Scientist: The target is a dihydrodipicolinate synthase family protein from Enterobacteriaceae: MPLCLYDNPATTGFAFTDDLLVEIAALPAVSSIKLSAVSTDPTKGKERLDDLRARIPASVTIGISGDWQAATGFAAGCDVWYSVIGGLFPQVSLALTRAARAGNHRLAGELSDQLEPLWQLFRIHRSLRVMAAAAEIMGVVGPSCLPFPLRPLAGEDKEHLHAVLKSTGLV

The starting minibinder is: GASDVIAARRVGSDLQLGVTERRDRRPYLVVLEFDPSGDDVRRRRTRTPLDDAVSAFLRSSDDDEDFAHLPRSAS

Here is the predicted structure of the unmutated complex.
């Protein structure tokens, strides 16, 4: 039974310390750590990731969650991005990941910056709600695709999302 | 895929992990307890809905009857 340590206190109400992540990552069932935030200071971000790597089994991957932080996470040394936007717009996720893996963190940052209006909606409404509404706008899914307890984006918020999708070139 | 561990606490020498599982698109908190060997799950306890389950998990003890009586996930 593979386990992923998901450190997202804004969503869960629980914050892992790095010491606790290291302790739990030693369990054989743990295959990955999914971080929701990294420092915007590149030196501090890299120092933290280097410390975690030194203290966890080499088989455990460290990924970044939170699409608006993916470029920062890669620059700090995360192995992978657990992308929500990639579920509907996989080319966006591939382009950013490809740039980061080539060591071109400037380009990865620029690609992320082009989507900042969408990231603002993710921060306000949560990314799953926003992407479900985007899929509805594109006619890919029906209105009740969200997992409980998430509620659909509607009304003016959904209209604002549609405008953002157009302005960022996603539709 | 992998199940997400979203909370943890220590009870004596044992480590308890709060793990999300989904059933019919709904998340549930399942408590996994590992002995010091860390090789296998010793006990499963299920809390219903996730909204307040993490807080209840973090506040409970081994002596807490409410925690001990939460239903297990069943297939």
């Amino acid at each position: 039974m593979p386990l992923c340590l998901y450190d997202n206190p804004a969503t869960t109400g629980f914050a892992f310390t790095d010491d606790l992540l290291v302790e739990i990552a030693a369990l054989p069932a743990v295959s990955s750590i999914k971080l929701s935030a990294v420092s915007t200071d590149p030196t501090k971000g890299k120092e933290r990731l280097d410390d975690l790597r030194a203290r966890i089994p080499a088989s455990v991957t460290i990924g970044i969650s939170g699409d608006w932080q993916a470029a920062t996470g890669f620059a700090a040394g995360c192995d992978v991005w657990y992308s929500v936007i990639g579920g509907l717009f996989p080319q966006v996720s591939l382009a950013l990941t490809r740039a980061a893996r080539a060591g071109n963190h400037r380009l990865a940052g620029e690609l992320s910056d082009q989507l900042e209006p969408l990231w603002q909606l993710f921060r306000i409404h949560r990314s799953l709600r926003v992407m479900a509404a985007a899929a509805e706008i594109m006619g890919v899914v029906g209105p009740s695709c969200l997992p409980f307890p998430l509620r659909p984006l509607a009304g003016e918020d959904k209209e604002h999302l549609h405008a953002v999708l157009k302005s960022t070139g996603l539709v | 895929g992998a199940s997400d561990v979203i909370a943890a606490r220590r009870v004596g020498s044992d480590l308890q992990l709060g793990v999300t599982e989904r059933r019919d698109r709904r998340p549930y908190l399942v408590v996994l307890e590992f002995d010091p060997s860390g090789d296998d799950v010793r006990r499963r306890r299920t809390r219903t809905p996730l909204d307040d389950a993490v807080s209840a998990f973090l506040r409970s003890s081994d002596d807490d009857e409410d925690f001990a009586h939460l239903p297990r996930s069943a297939s």

Colleague: All structures and outcomes here are computed predictions, untested by experiment.

Scientist: Does L15S/F34H make the predicted association less stable?

Colleague: Binder Leu15 grazes target Ile24 and Leu27, and binder Phe34 rests on Leu27. Yes, the predicted association is far less stable. No reliable pose emerges, perhaps because polar side chains suit this greasy patch poorly.

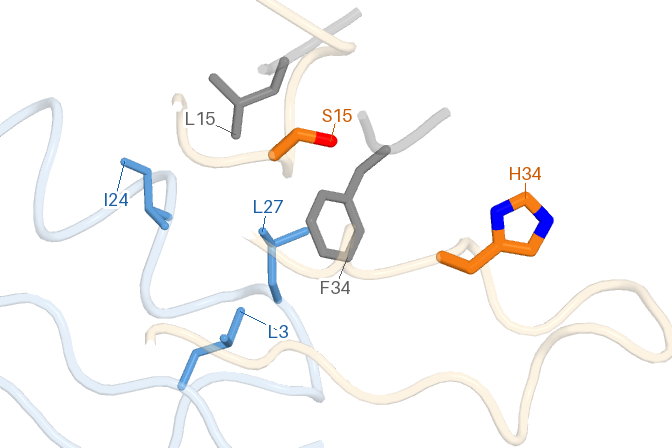
L15S/F34H overlaid on the earlier pose near target Leu3, Ile24 and Leu27, with old side chains gray, new ones orange and target residues blue. These views use one predicted model apiece and draw its polar contacts as dashes; the text counts only contacts that most of the models share.

Scientist: Verdict on S3V/V5E/L32M?

Colleague: Binder Ser3 and Val5 form backbone hydrogen bonds along the target's Pro2–Tyr6 stretch. Val5 also touches target Leu3 and Leu5, and binder Leu32 touches Leu3. Strongly detrimental, by prediction. The binder's placement becomes uncertain; burying glutamate among leucines is one plausible cause.

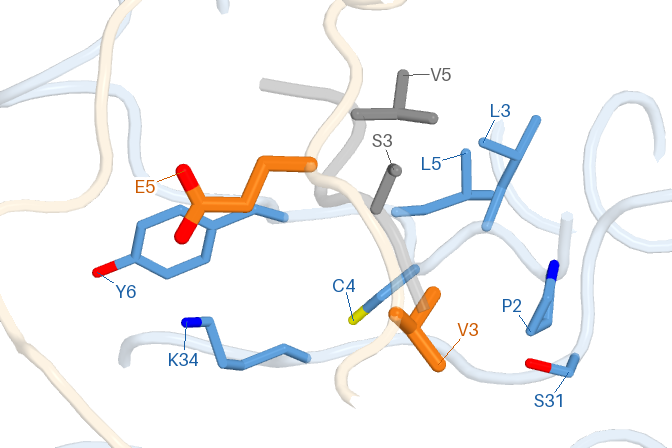
S3V/V5E beside target Pro2 through Tyr6.

Scientist: Is the I6Q/R25V variant predicted to bind worse than the current lead?

Colleague: Binder Ile6 lies against target Tyr6 and Thr12, while binder Arg25 shares a backbone hydrogen bond with target Phe148. Yes, it is expected to bind worse. The pose shifts, Gln6 retains only Thr12, and Val25 loses the bond. Either loss could matter.

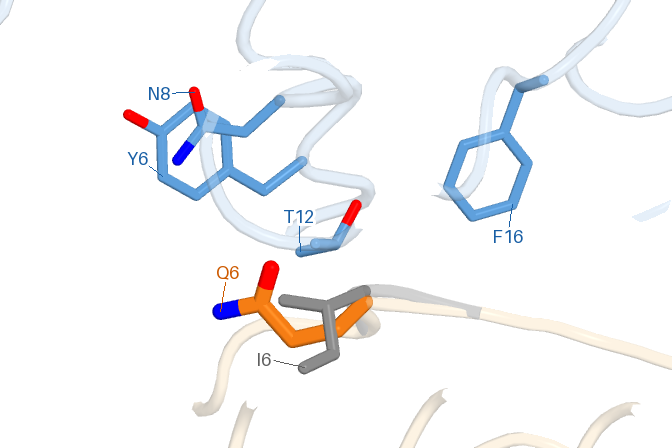
I6Q near target Tyr6 and Thr12.

Scientist: Which way does computed affinity move with A7G/F34M?

Colleague: Binder Ala7 and Phe34 contact target Phe14 and Leu27, respectively. Predicted affinity moves downward. In a shifted pose, Met34 still reaches Leu27, but Gly7 only brushes Phe14. Glycine may sacrifice packing and loosen the strand, though its effect isn't isolated.

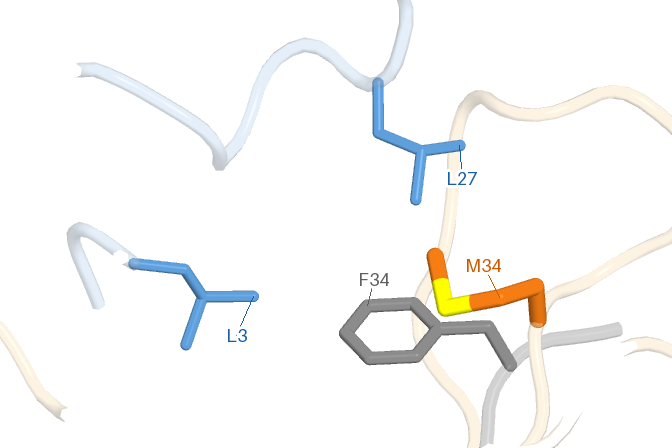
F34M beside target Leu3 and Leu27.

Scientist: Does D4S/F34D destabilize the modelled association?

Colleague: Binder Asp4 touches target Tyr6 and forms a salt bridge with target Lys34; binder Phe34 covers target Leu27. Yes, modelled stability falls sharply. There is no dependable pose, possibly because serine cannot form the salt bridge and aspartate brings charge to a hydrophobic patch.

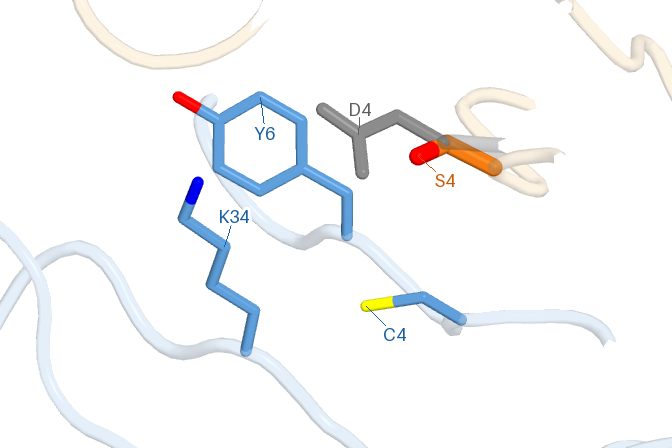
D4S near target Tyr6 and Lys34.

Scientist: Your verdict on V5F/I6V?

Colleague: In the binder's first strand, Val5 meets target Leu3 and Leu5, and Ile6 meets target Tyr6 and Thr12. Very detrimental in the prediction. No convincing arrangement appears. Phenylalanine may crowd the paired strands, while the shorter valine may offer less packing.

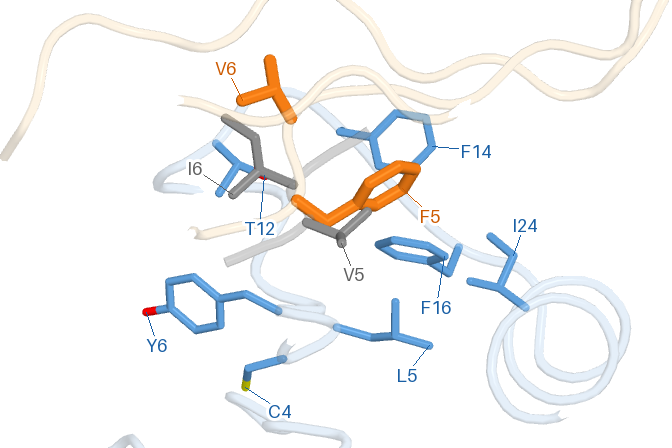
V5F/I6V among target Leu5, Tyr6 and Thr12.

Scientist: Is S3D/D4E/V54L expected to bind worse than the current lead, still our starting design?

Colleague: Binder Ser3 bonds to the target backbone, Asp4 pairs with target Lys34, and Val54, in the binder's helix, skims target Thr12 and Phe14. No, it is predicted to bind better, and becomes the current lead. Asp3 adds contact with target Met1, Glu4 keeps the salt bridge, and Leu54 settles against Thr12, although binder Val19 eases off target Leu3. The added packing may explain the gain, but no single replacement can claim it.

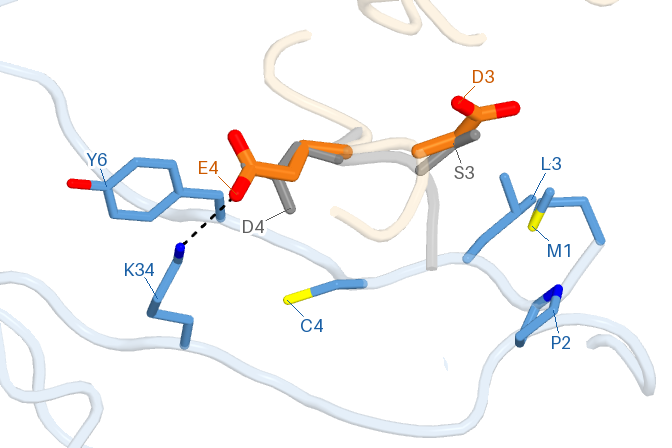
S3D/D4E near target Met1, Cys4, Tyr6 and Lys34.

Scientist: Where does predicted affinity go with R47E/L58I?

Colleague: Binder Arg47 sits in a loop without lasting target contact; binder Leu58 leans on target Phe14. Computed affinity goes upward, so both replacements carry forward. Ile58 keeps Phe14 and Glu47 finds no partner, leaving the gain unexplained by contacts.

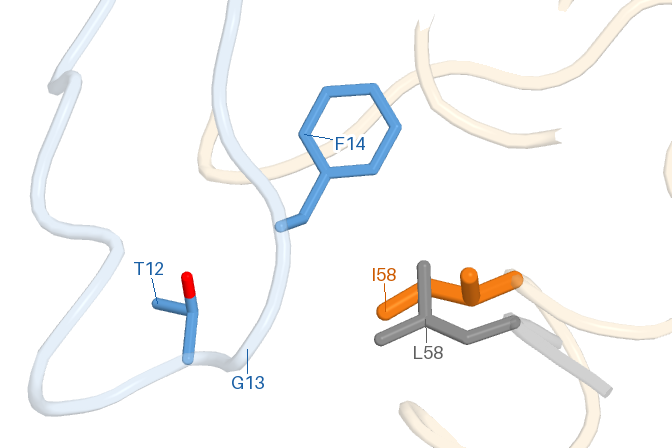
L58I beside target Thr12, Gly13 and Phe14.

Scientist: Is the modelled association less stable with E4I/S73H?

Colleague: Binder Glu4 contacts target Tyr6 and Lys34, while binder Ser73 has no regular partner. No, predicted stability is about the same, and the current lead stays. Ile4 lies against target Cys4 and Tyr6, perhaps offsetting the lost salt bridge. His73 remains unengaged.

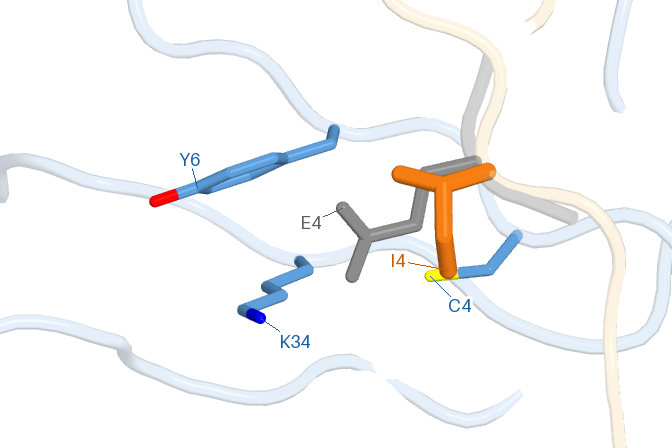
E4I near target Cys4, Tyr6 and Lys34.

Scientist: Verdict on L17E/A74L?

Colleague: Leu17, on the binder's second strand, presses against target Ile24; binder Ala74 makes no lasting contact. Severely detrimental, as modelled. No trustworthy pose remains, probably because glutamate is costly to bury against isoleucine.

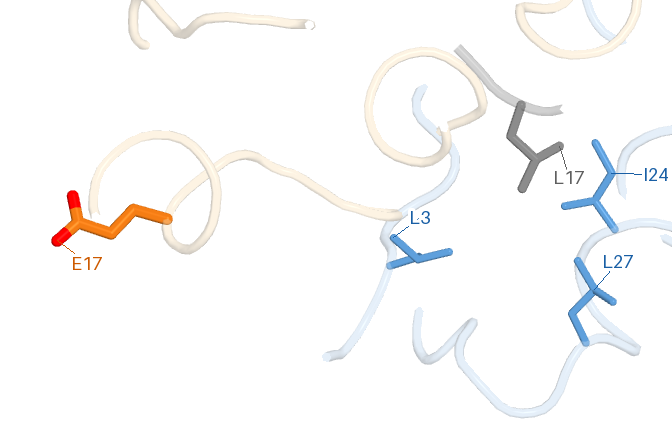
L17E overlaid on the earlier pose near target Leu3, Ile24 and Leu27.

Scientist: As we decide what to keep, is the I6L/D14N variant predicted to bind worse than the current lead?

Colleague: Binder Ile6 touches target Tyr6 and Thr12; binder Asp14 has no steady partner. No, predicted binding improves, and both replacements are kept. Leu6 holds the same partners and Asn14 gains none. Binder Val5 adds packing with target Cys4, while binder Leu15 and Arg26 lose target Glu23 and Phe148, respectively. Leucine may let the strands fit more snugly, though Asn14 could contribute.

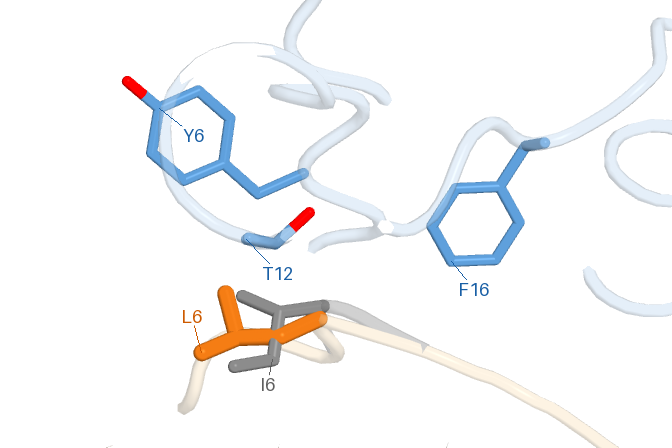
I6L beside target Tyr6, Thr12 and Phe16.

Scientist: Which direction does computed affinity take with P27G/L54N/I58Y?

Colleague: Binder Pro27 lacks sustained contact, while the helix's Leu54 and Ile58 cover target Thr12 and Phe14. Steeply downward, by prediction. Asn54 lets go of Thr12, Tyr58 merely grazes target Gly13 and Phe14, and Gly27 stays unengaged. Lost helix packing is a likely cause, and glycine might also loosen the fold.

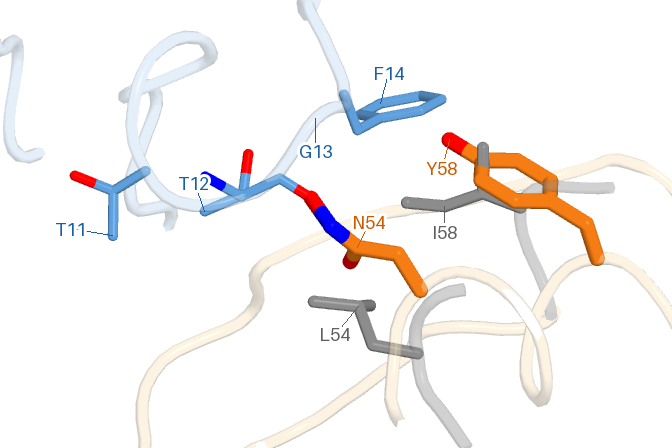
L54N/I58Y near target Thr12, Gly13 and Phe14.

Scientist: Does A7K/L17I make the modelled complex less stable?

Colleague: Binder Ala7 meets target Phe14, and binder Leu17 meets target Ile24. Yes, it is predicted to be much less stable. Both contacts survive, but the pose moves: binder Ala2 and Asp3 lose target Pro2, and binder Leu32 loses target Leu3. Lysine's length or isoleucine's branching may displace the binder.

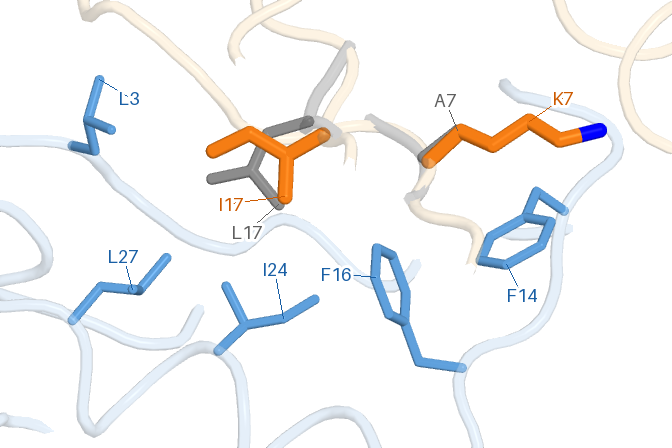
A7K/L17I among target Phe14, Phe16 and Ile24.

Scientist: And the verdict on L6H/V19F?

Colleague: Binder Leu6 rests on target Tyr6 and Thr12, and binder Val19 just reaches target Leu3. The prediction is strongly detrimental. His6 keeps only Thr12, Phe19 finds no lasting contact, and binder Val5 loses its packing with target Cys4. Glutamine at binder position 6 also loses Tyr6, suggesting that ring prefers an aliphatic neighbor.

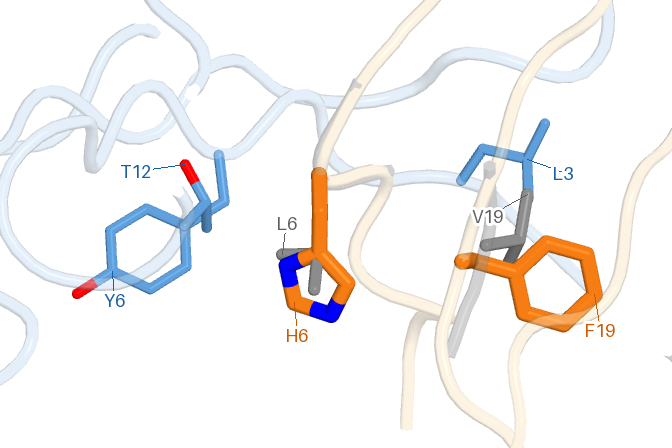
L6H/V19F near target Leu3, Tyr6 and Thr12.

Scientist: Is the R22V/S55Q variant expected to bind worse than the current lead?

Colleague: Neither binder Arg22 nor Ser55 consistently touches the target. No, expected binding is about the same, so neither replacement is kept. Val22 remains unengaged, while Gln55 hydrogen-bonds to the backbone of target Thr12, perhaps merely replacing a bond to water.

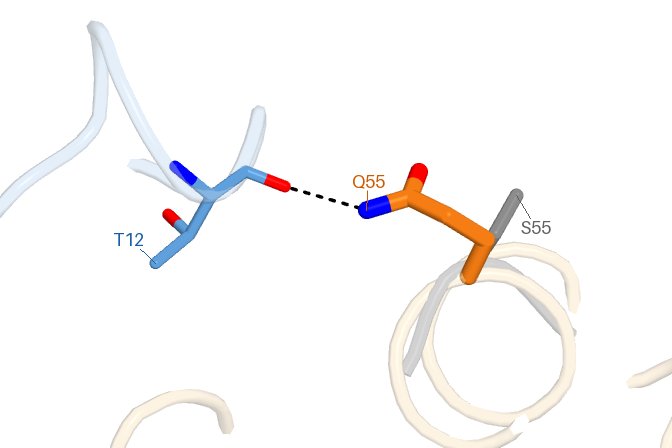
S55Q beside target Thr12.

Scientist: Which way does modelled affinity move with V5I/S55Q?

Colleague: Binder Val5 nestles against target Leu3, Cys4 and Leu5; binder Ser55 has no regular partner. Predicted affinity stays roughly put, and the current lead stands. Ile5 keeps both leucines and its backbone bonds, and Gln55 again bonds to target Thr12. However, target Pro2 loses its contacts with binder Ala2 and Asp3, and binder Leu32 leaves target Leu3, so gains and losses may cancel.

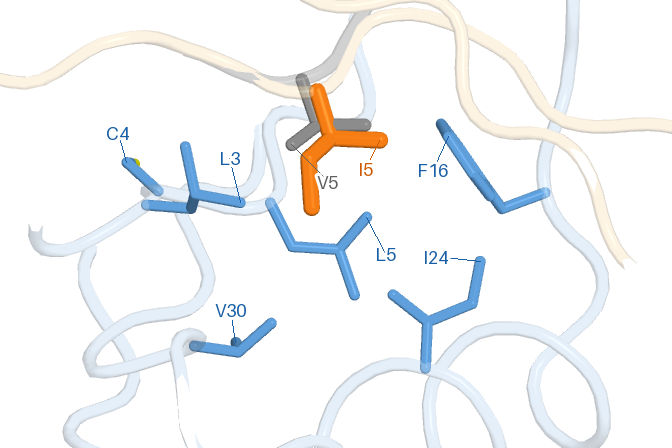
V5I among target Leu3, Cys4 and Leu5.

Scientist: Which design is best overall?

Colleague: The one combining S3D/D4E/I6L/D14N/R47E/V54L/L58I, predicted to be far better than the start, with a confidently modelled interface: GADEVLAARRVGSNLQLGVTERRDRRPYLVVLEFDPSGDDVRRRRTETPLDDALSAFIRSSDDDEDFAHLPRSAS

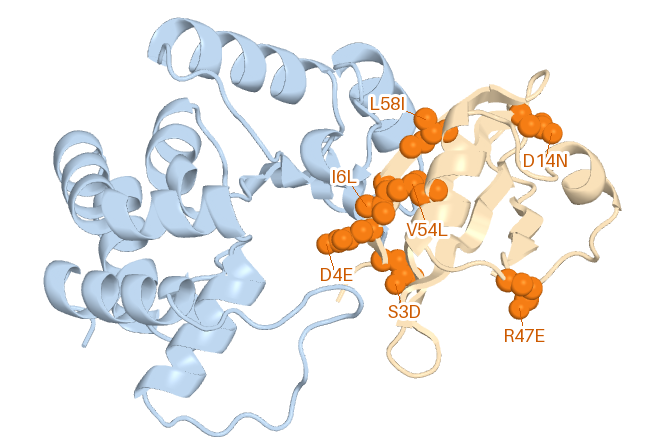
The final complex, with the target pale blue, the binder pale orange and side chains differing from the start as orange spheres.

Scientist: What does this target want from a binder?

Colleague: The predictions favor a binder strand pairing with the backbone of target Pro2, Cys4 and Tyr6. Along it, they favor valine or isoleucine at position 5, leucine at 6 against target Tyr6 and Thr12, and alanine at 7 against target Phe14. Binder position 4 accepts an acid facing target Lys34 or, apparently, hydrophobic packing instead. Binder Arg10 pairs with target Glu23, though no variant tests it.

Around that strand, they favor hydrophobic cover: binder Leu17, Leu32 and Phe34 on target Ile24, Leu3 and Leu27, and binder Leu54 and Ile58 on target Thr12 and Phe14. They disfavor variants with charge at binder positions 5, 17 or 34, polar residues at 6 or 54, aromatic bulk at 5 or 58, and glycine or lysine at 7. Because the replacements come in groups, each individual preference remains an inference.